Scientist: The target is tropinone reductase from Triticinae: MAAAGVSREKLMETAKQTFDGKLDILVNNVGRNVAKAAVEWTAEEYSHLMSTNLEAAFHLSQLAHPFLRDASIAGGGSVVNISSVASSLGYPTLALYCISKGGVNQLTRSLAAEWAQDKIRVNSVAPGGINTELQNSVDPKVIENTLLRTPMHRLGEPVEVASMVSFLCMPAASFVTGQVIYVDGGRTISG

The starting nanobody, numbered sequentially, is: EVQLVESGGGVVQPGRSLRLSCAASGFTFVMYFMHWVRQAPGKGLEWIGYIFPGGLSGYNPSLKSLVTISRDDSTNTLYLQMNSLRAEDTAIYYCAKSDFGIAISGGLAGLDYWGKGTLVTVSS

The two are predicted to dock like this:
């Protein structure tokens, strides 16, 4: 935890030295999905997961603020936080993961409201089931059940998530801030 | 396991064009900012630009009119198109990717893996 904080500060000092203190875009794509029954979590494990999944996004955003304020991209600086459908859905054994991603959504709303005067937009992208190498190694029956609960009846592709991140950072999205955009094939709006 | 392999360098005459390639493997290419950086003989690193899927890119203002970065996410390949080359464009050109889980654009910060580079020599 302390080493990670030092690493983030060192990273920002390097950016200051090499790009004249300007930063256009920050994407917070940090988080671990750890399954454990809620009653089995220790306080130390809780602190570690929350530090990794939530505090890191806040701390890095905090450090990046002076650089994002001075961004050179048209429409100002942008922060995109990678959340999850778990921010809005409950999953057995994933209580802390769900909490952390819900926290990411509130971080998004709070910083968006506070940093609008600095011309910094802050948004979240919340993916559903995405077709990745790790997902391809999962039991086909698990994938089939996921598809049944997703109205579009397929996994999304990584590029479909990345494209939404890209759009939110562009001038075309200049009036979009504080939003959580689900890229989930309808998973979160259908029971 | 992350690997970035640049190619397409060589000797080229002033005024000509050249396209460099960078083959990427060992990570989910589509989820990362990819960058080009160069180092002229006896000089420091100079950031060229970044690209992300969906048309999001940014360039070093001093090089913006001379270069175009593109990517092909179906083949995990990054490209650098350079036009109207000058002797001062002689450099080793590096492909780099952003840090896992943290993507910072607009500079050299957060670039955790670099290729070995490809040498471009612009000479008459």
């Amino acid at each position: 935890m302390a080493a990670a904080g030092v690493s983030r500060e060192k990273l920002m000092e390097t950016a200051k030295q090499t790009f004249d203190g300007k930063l256009d875009i920050l994407v917070n794509n940090v988080g671990r999905n750890v399954a454990k029954a809620a009653v089995e979590w220790t306080a130390e494990e809780y602190s570690h997961l929350m530090s990794t999944n939530l505090e890191a996004a806040f701390h890095l955003s905090q450090l990046a603020h002076p650089f994002l304020r001075d961004a050179s991209i048209a429409g100002g600086g942008s922060v995109v936080n990678i959340s999850s459908v778990a921010s809005s859905l409950g999953y057995p054994t994933l209580a802390l993961y769900c909490i952390s991603k819900g926290g990411v959504n509130q971080l998004t709303r709070s910083l968006a409201a506070e940093w609008a005067q600095d011309k910094i937009r802050v948004n979240s992208v919340a993916p559903g089931g995405i077709n990745t190498e790790l997902q391809n190694s999962v039991d086909p029956k698990v994938i089939e059940n996921t598809l049944l609960r997703t109205p579009m009846h397929r996994l999304g592709e990584p590029v479909e998530v990345a494209s939404m991140v890209s759009f939110l950072c562009m001038p075309a999205a200049s009036f979009v801030t504080g939003q959580v955009i689900y890229v989930d094939g309808g998973r979160t709006i259908s029971g | 396991e992350v690997q970035l392999v640049e190619s397409g360098g060589g000797v080229v005459q002033p005024g000509r064009s050249l396209r460099l390639s960078c083959a990427a493997s060992g990570f989910t290419f589509v989820m990362y900012f990819m960058h080009w950086v160069r180092q002229a003989p006896g000089k420091g690193l100079e950031w060229i630009g970044y690209i992300f899927p969906g048309g999001l890119s940014g360039y070093n203002p001093s090089l913006k009119s001379l270069v175009t970065i593109s990517r092909d996410d179906s083949t995990n390949t990054l490209y650098l198109q350079m036009n109207s080359l000058r002797a001062e464009d002689t450099a080793i050109y590096y492909c780099a990717k952003s840090d896992f889980g943290i993507a910072i654009s607009g500079g050299l910060a957060g670039l955790d893996y670099w290729g070995k580079g490809t040498l471009v020599t612009v000479s008459s």

Colleague: All structures and binding outcomes here are computed predictions, not measurements.

Scientist: With phenylalanine in place of both Tyr32 and Pro53 in the binder, is the predicted effect on affinity positive, negative or null?

Colleague: Positive, so this candidate becomes the working design. In CDR2, Phe53 keeps proline's contact with target Ala162 and backbone hydrogen bond to Ser166, and also reaches Val159 and Ser163. Its larger ring plausibly covers that helix better. Neither residue at CDR1 position 32 makes steady contact, but the two mutations' effects aren't separated.

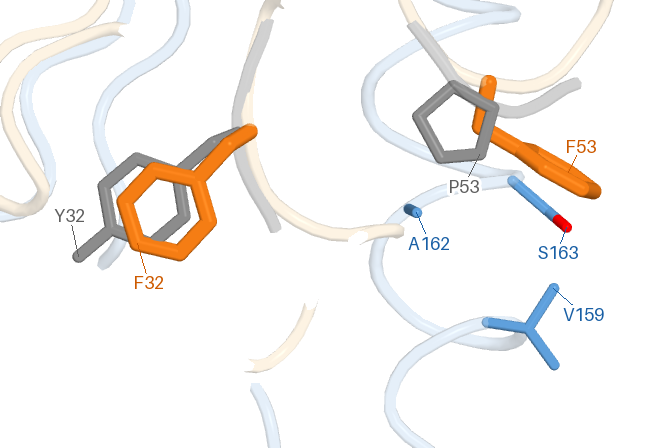
Phenylalanine at binder positions 32 and 53, with old side chains gray, new ones orange, and target Val159, Ala162 and Ser163 blue. Here and below, any dashes link polar atoms that lie close in one sampled model; the text follows the consensus of the predictions, so the two can differ.

Scientist: Is a candidate with asparagine in place of Tyr50 and phenylalanine in place of Gly101 predicted to bind more tightly than the working design?

Colleague: No, predicted binding is weaker. Asn50 loses tyrosine's hydrogen bond to target Asp24 and contact with Ile25, perhaps for lack of reach. In CDR3, Phe101 rests against target Val27 and Asn29 but gives up glycine's backbone hydrogen bond with Asn29.

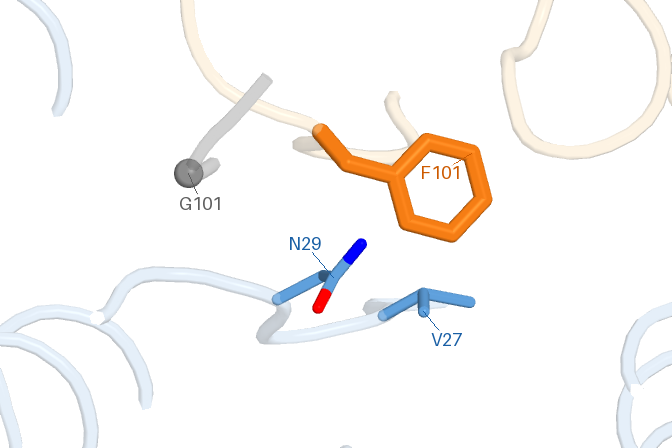
Phenylalanine in place of Gly101 near target Val27 and Asn29, with the old binder overlaid on the new pose.

Scientist: Is weaker binding expected with tyrosine in place of Leu56, phenylalanine in place of Tyr59 and isoleucine in place of Ala103?

Colleague: Yes, much weaker binding is predicted. Tyr56 gains a hydrogen bond to target Ser166's backbone but loses Cys169. Phe59 drops a glancing contact with target Phe19, and Ile103 loses alanine's packing and backbone pairing with target Val27, possibly through crowding.

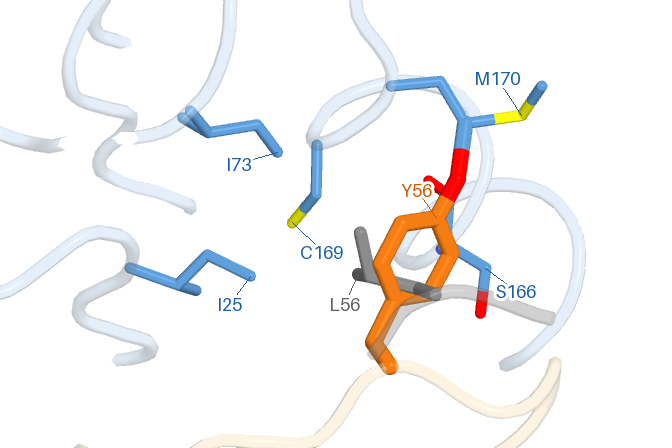
Tyrosine in place of Leu56, with target Ile25, Ser166, Cys169 and Met170.

Scientist: If the working design acquires isoleucine in place of Phe33, phenylalanine in place of Tyr50 and tyrosine in place of Leu108, which way does modelled binding move?

Colleague: Downward, the predictions say. Phe33 lies against target Ile25 and Val27, whereas isoleucine only grazes Val27. Phe50 still meets target Ile25 but lacks the hydroxyl for bonding to Asp24. Position 108 exchanges target Thr18 for Thr14.

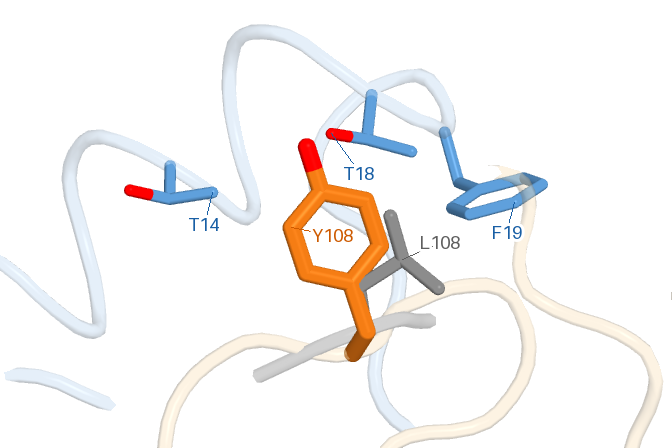
Tyrosine in place of Leu108, with target Thr14, Thr18 and Phe19.

Scientist: What is the predicted effect on affinity of tryptophan in place of Met31 and valine in place of Phe52?

Colleague: Strongly negative. Trp31 trades target Val161 and Ala162 for Ile130 and Thr132, and hydrogen-bonds to Pro158's backbone. Phe52 covers target Ala162, Val165 and Ser166, while valine merely brushes Ser166. Uncovering that helix may outweigh the additions.

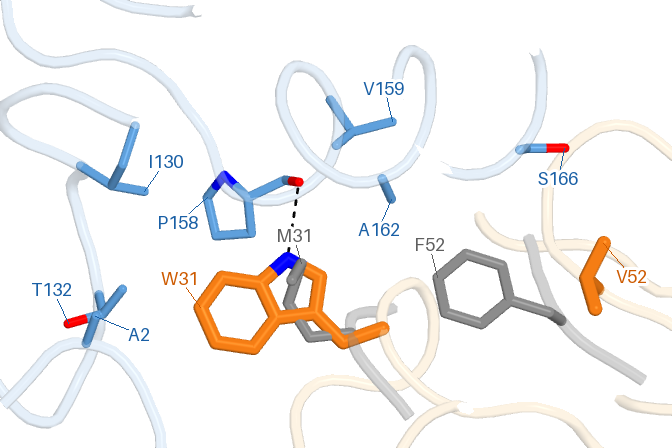
Tryptophan in place of Met31 and valine in place of Phe52, with target Ile130, Thr132, Pro158, Ala162 and Ser166.

Scientist: Is predicted binding tighter with glutamate in place of Val30 and asparagine in place of Gly54?

Colleague: No, it is modelled as weaker. Glu30 meets target Pro158 and Val159 just as valine does. Asn54 adds target Ser163 to faint contacts with Ser166 and Met170, and binder Ala109 loses target Thr14. These contacts explain little, though a charge beside nonpolar residues could be costly.

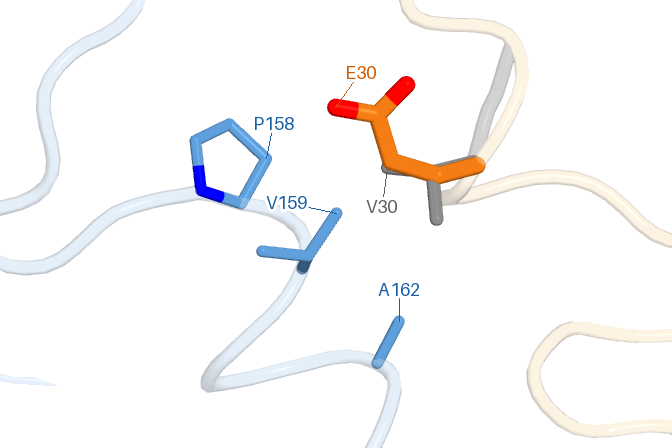
Glutamate in place of Val30, with target Pro158, Val159 and Ala162.

Scientist: Is poorer binding predicted with proline in place of Phe53, serine in place of Asp99 and valine in place of Ile104?

Colleague: Yes, poorer binding is expected. Restoring proline surrenders target Val159 and Ser163, consistent with the aromatic ring being useful. Ser99 gains only a light touch on target Leu11, while Val104 keeps target Leu23 and swaps Leu11 for Phe19.

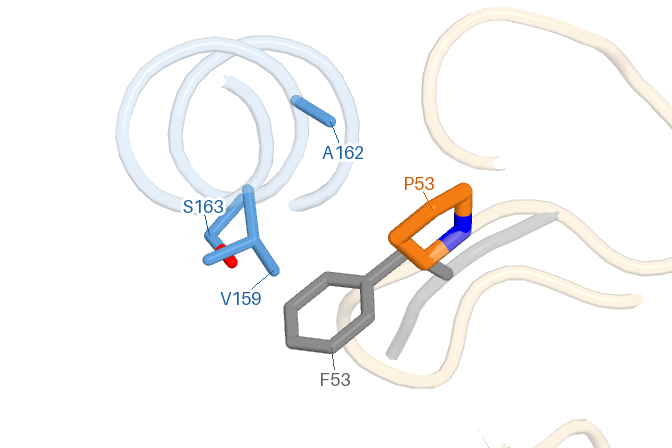
Proline in place of Phe53, with target Val159, Ala162 and Ser163.

Scientist: Suppose we have valine in place of Phe33 and proline in place of Ile104. Where is binding expected to go?

Colleague: Sharply downward in the predictions, and the pose shifts. Val33 loses target Ile25 and scarcely reaches Val27. Pro104 leaves target Leu11 and Leu23, only skimming Gly31. Both give up hydrophobic packing, and proline's rigid backbone may also distort CDR3.

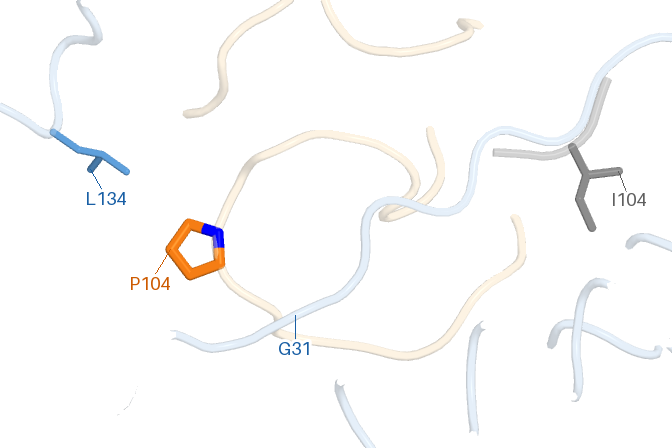
Proline in place of Ile104 near target Gly31 and Leu134, with the old binder overlaid on the new pose.

Scientist: Is the effect of lysine in place of Gly106 and glutamine in place of Gly107 positive, negative or null?

Colleague: Negative for computed affinity. The glycines hardly engage the target, whereas Lys106 meets target Phe19 and Gln107 meets target Ala15. However, binder Phe33 loses target Ile25, and binder Tyr50 loses its hydrogen bond to target Asp24. The glycines may permit a loop shape that lets the rest fit.

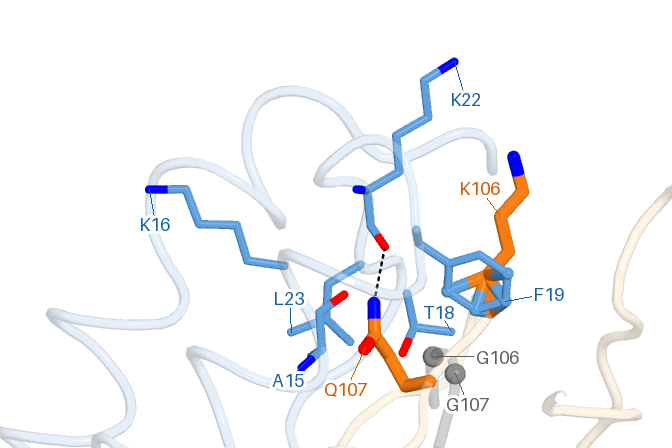
Lysine in place of Gly106 and glutamine in place of Gly107, with target Ala15, Thr18 and Phe19.

Scientist: Is the candidate with phenylalanine in place of Ile104 and leucine in place of Ser105 expected to bind more tightly?

Colleague: No, weaker binding is predicted. Phe104 trades packing on target Leu11 and Leu23 for marginal contacts. Leu105 reaches target Leu11, Met12 and Leu26, but its side chain cannot replace serine's hydrogen bonds to the backbone of target Asp24 and Ile25.

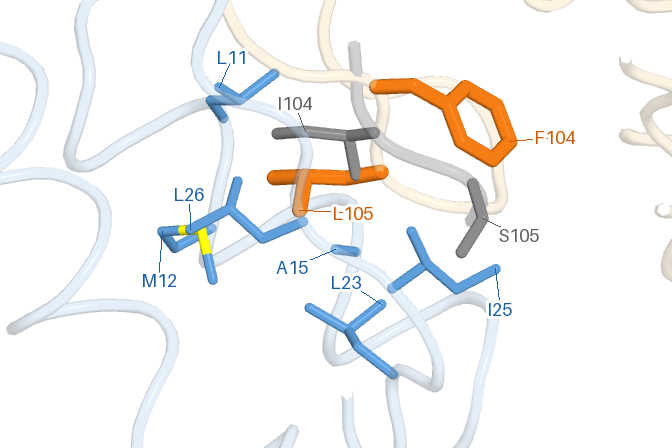
Phenylalanine in place of Ile104 and leucine in place of Ser105 near target Leu11, Met12 and Leu26, with the old binder overlaid on the new pose.

Scientist: Is weaker binding expected with asparagine in place of Gly58 and glutamate in place of Asp112?

Colleague: No, better binding is predicted, and both mutations join the working design. Where glycine has no steady partner, Asn58 hydrogen-bonds to target Asp24 and Ser72 and rests on Ile73. An amide donates and accepts hydrogen bonds, which plausibly suits this polar patch. Position 112 makes no steady contact either way. The pose also shifts, pairing binder Ala103 with target Asp24's backbone, and the gain can't be assigned to Asn58 alone.

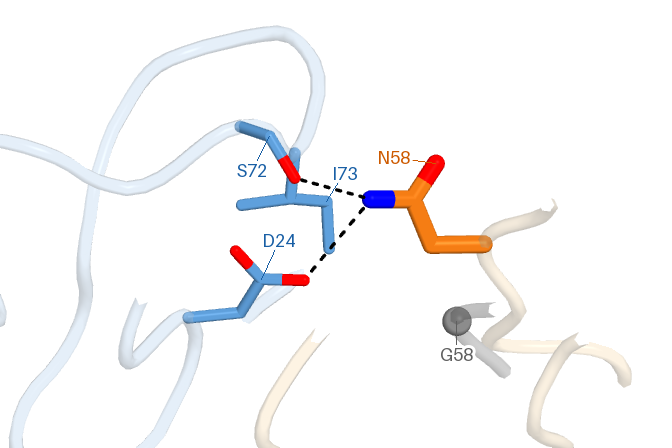
Asparagine in place of Gly58, with target Asp24, Ser72 and Ile73.

Scientist: Which way would computed binding move with serine in place of Val30, leucine in place of Met31 and serine in place of Asp99?

Colleague: Upward, according to the predictions, so all three are carried forward. The contacts don't explain why. Ser30 loosens valine's contact with target Val159 and grazes Ala162, Leu31 meets target Pro158 as methionine does, and position 99 still lacks a steady partner.

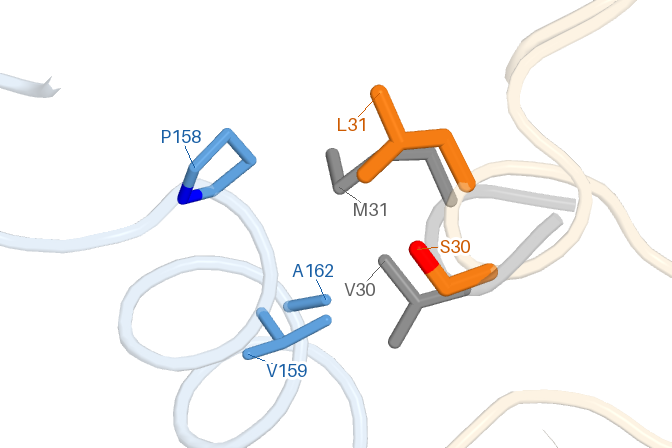
Serine in place of Val30 and leucine in place of Met31, with target Pro158, Val159 and Ala162.

Scientist: How is modelled affinity affected by glutamine in place of Gly106, proline in place of Gly107 and histidine in place of Gly110?

Colleague: The predicted effect is strongly negative. Pro107 settles against target Thr18 and Phe19, but Gln106 only brushes target Lys22 and His110 finds no steady contact. The pose shifts, separating binder Asn58 from target Ile73 and binder Ile102 from target Leu23. Again, the loop may need glycine's flexibility.

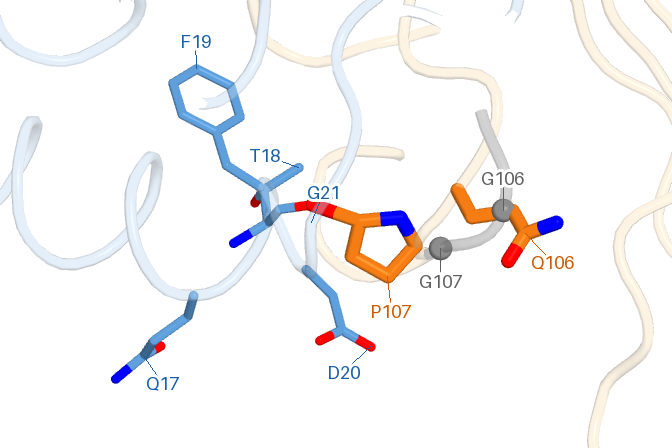
Glutamine in place of Gly106 and proline in place of Gly107, with target Thr18, Phe19 and Asp20.

Scientist: Is predicted binding tighter with valine in place of Ser30, isoleucine in place of Leu56 and tyrosine in place of Gly101?

Colleague: No, it is modelled as far weaker. Val30 packs against target Pro158 and Val159, and Tyr101 keeps the backbone bond to target Val27 while adding packing on Met1, Val27 and Asn29. But Ile56 loses target Ile25, and binder Asn58 and Ile102 lose target Ile73 and Leu23, respectively. Altered branching at 56 or bulk at 101 may disturb the fit.

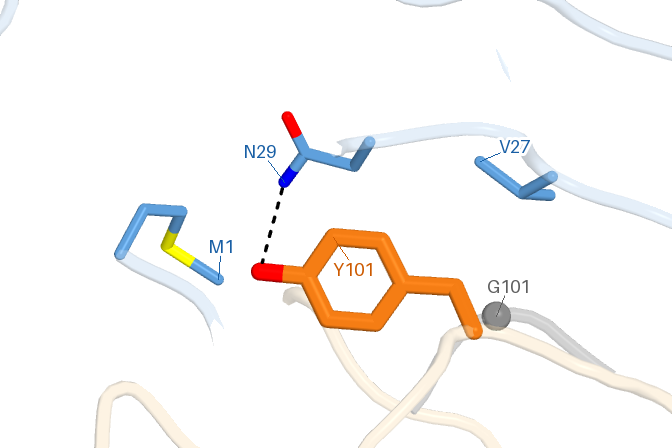
Tyrosine in place of Gly101, with target Met1, Val27 and Asn29.

Scientist: Is poorer binding predicted with alanine in place of Phe52 and isoleucine in place of Leu108?

Colleague: Yes, far poorer binding is expected. In the working design, Phe52 lies on target Ala162 and Ser166, while Leu108 just grazes target Phe19. This candidate can't be placed reliably on the target, so its contacts are unknown, though losing the ring is a plausible cause.

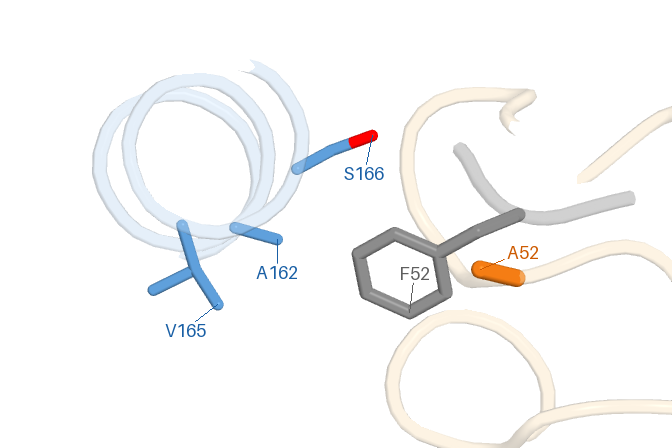
Alanine in place of Phe52, with target Ala162, Val165 and Ser166.

Scientist: Which design comes out best overall?

Colleague: The one carrying Ser30, Leu31, Phe32, Phe53, Asn58, Ser99 and Glu112. Its interface is confidently modelled, and it is predicted to bind far better than the start. Its sequence is: EVQLVESGGGVVQPGRSLRLSCAASGFTFSLFFMHWVRQAPGKGLEWIGYIFFGGLSNYNPSLKSLVTISRDDSTNTLYLQMNSLRAEDTAIYYCAKSSFGIAISGGLAGLEYWGKGTLVTVSS

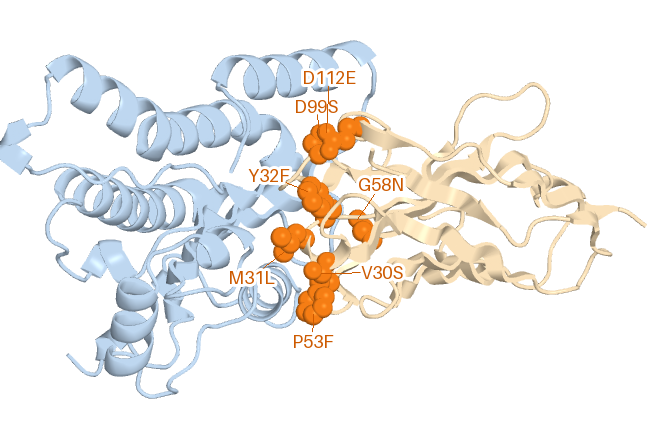
The final complex, with the target pale blue, the binder pale orange and side chains that differ from the start as orange spheres.

Scientist: So what does this target want from a binder?

Colleague: The predictions favor aromatic rings at binder positions 52 and 53 against the target helix around Ala162 and Ser166, with binder Phe33 and Leu56 covering target Ile25. Around target Asp24 and Ser72, they favor hydrogen-bonding side chains: the binder's Tyr50, Asn58 and Ser105. In CDR3, they favor small Gly101 and Ala103 pairing backbones with the target strand from Asp24 to Val27, and hydrophobic Ile104 against target Phe19 and Leu23.

They disfavor candidates that shrink binder Phe33 or Phe52, remove the hydroxyls at 50 or 105, or put bulk or proline in place of the CDR3 glycines. Since the mutations come in groups, these preferences are inferences, but added contacts repeatedly fail to pay when existing packing and hydrogen bonds are lost.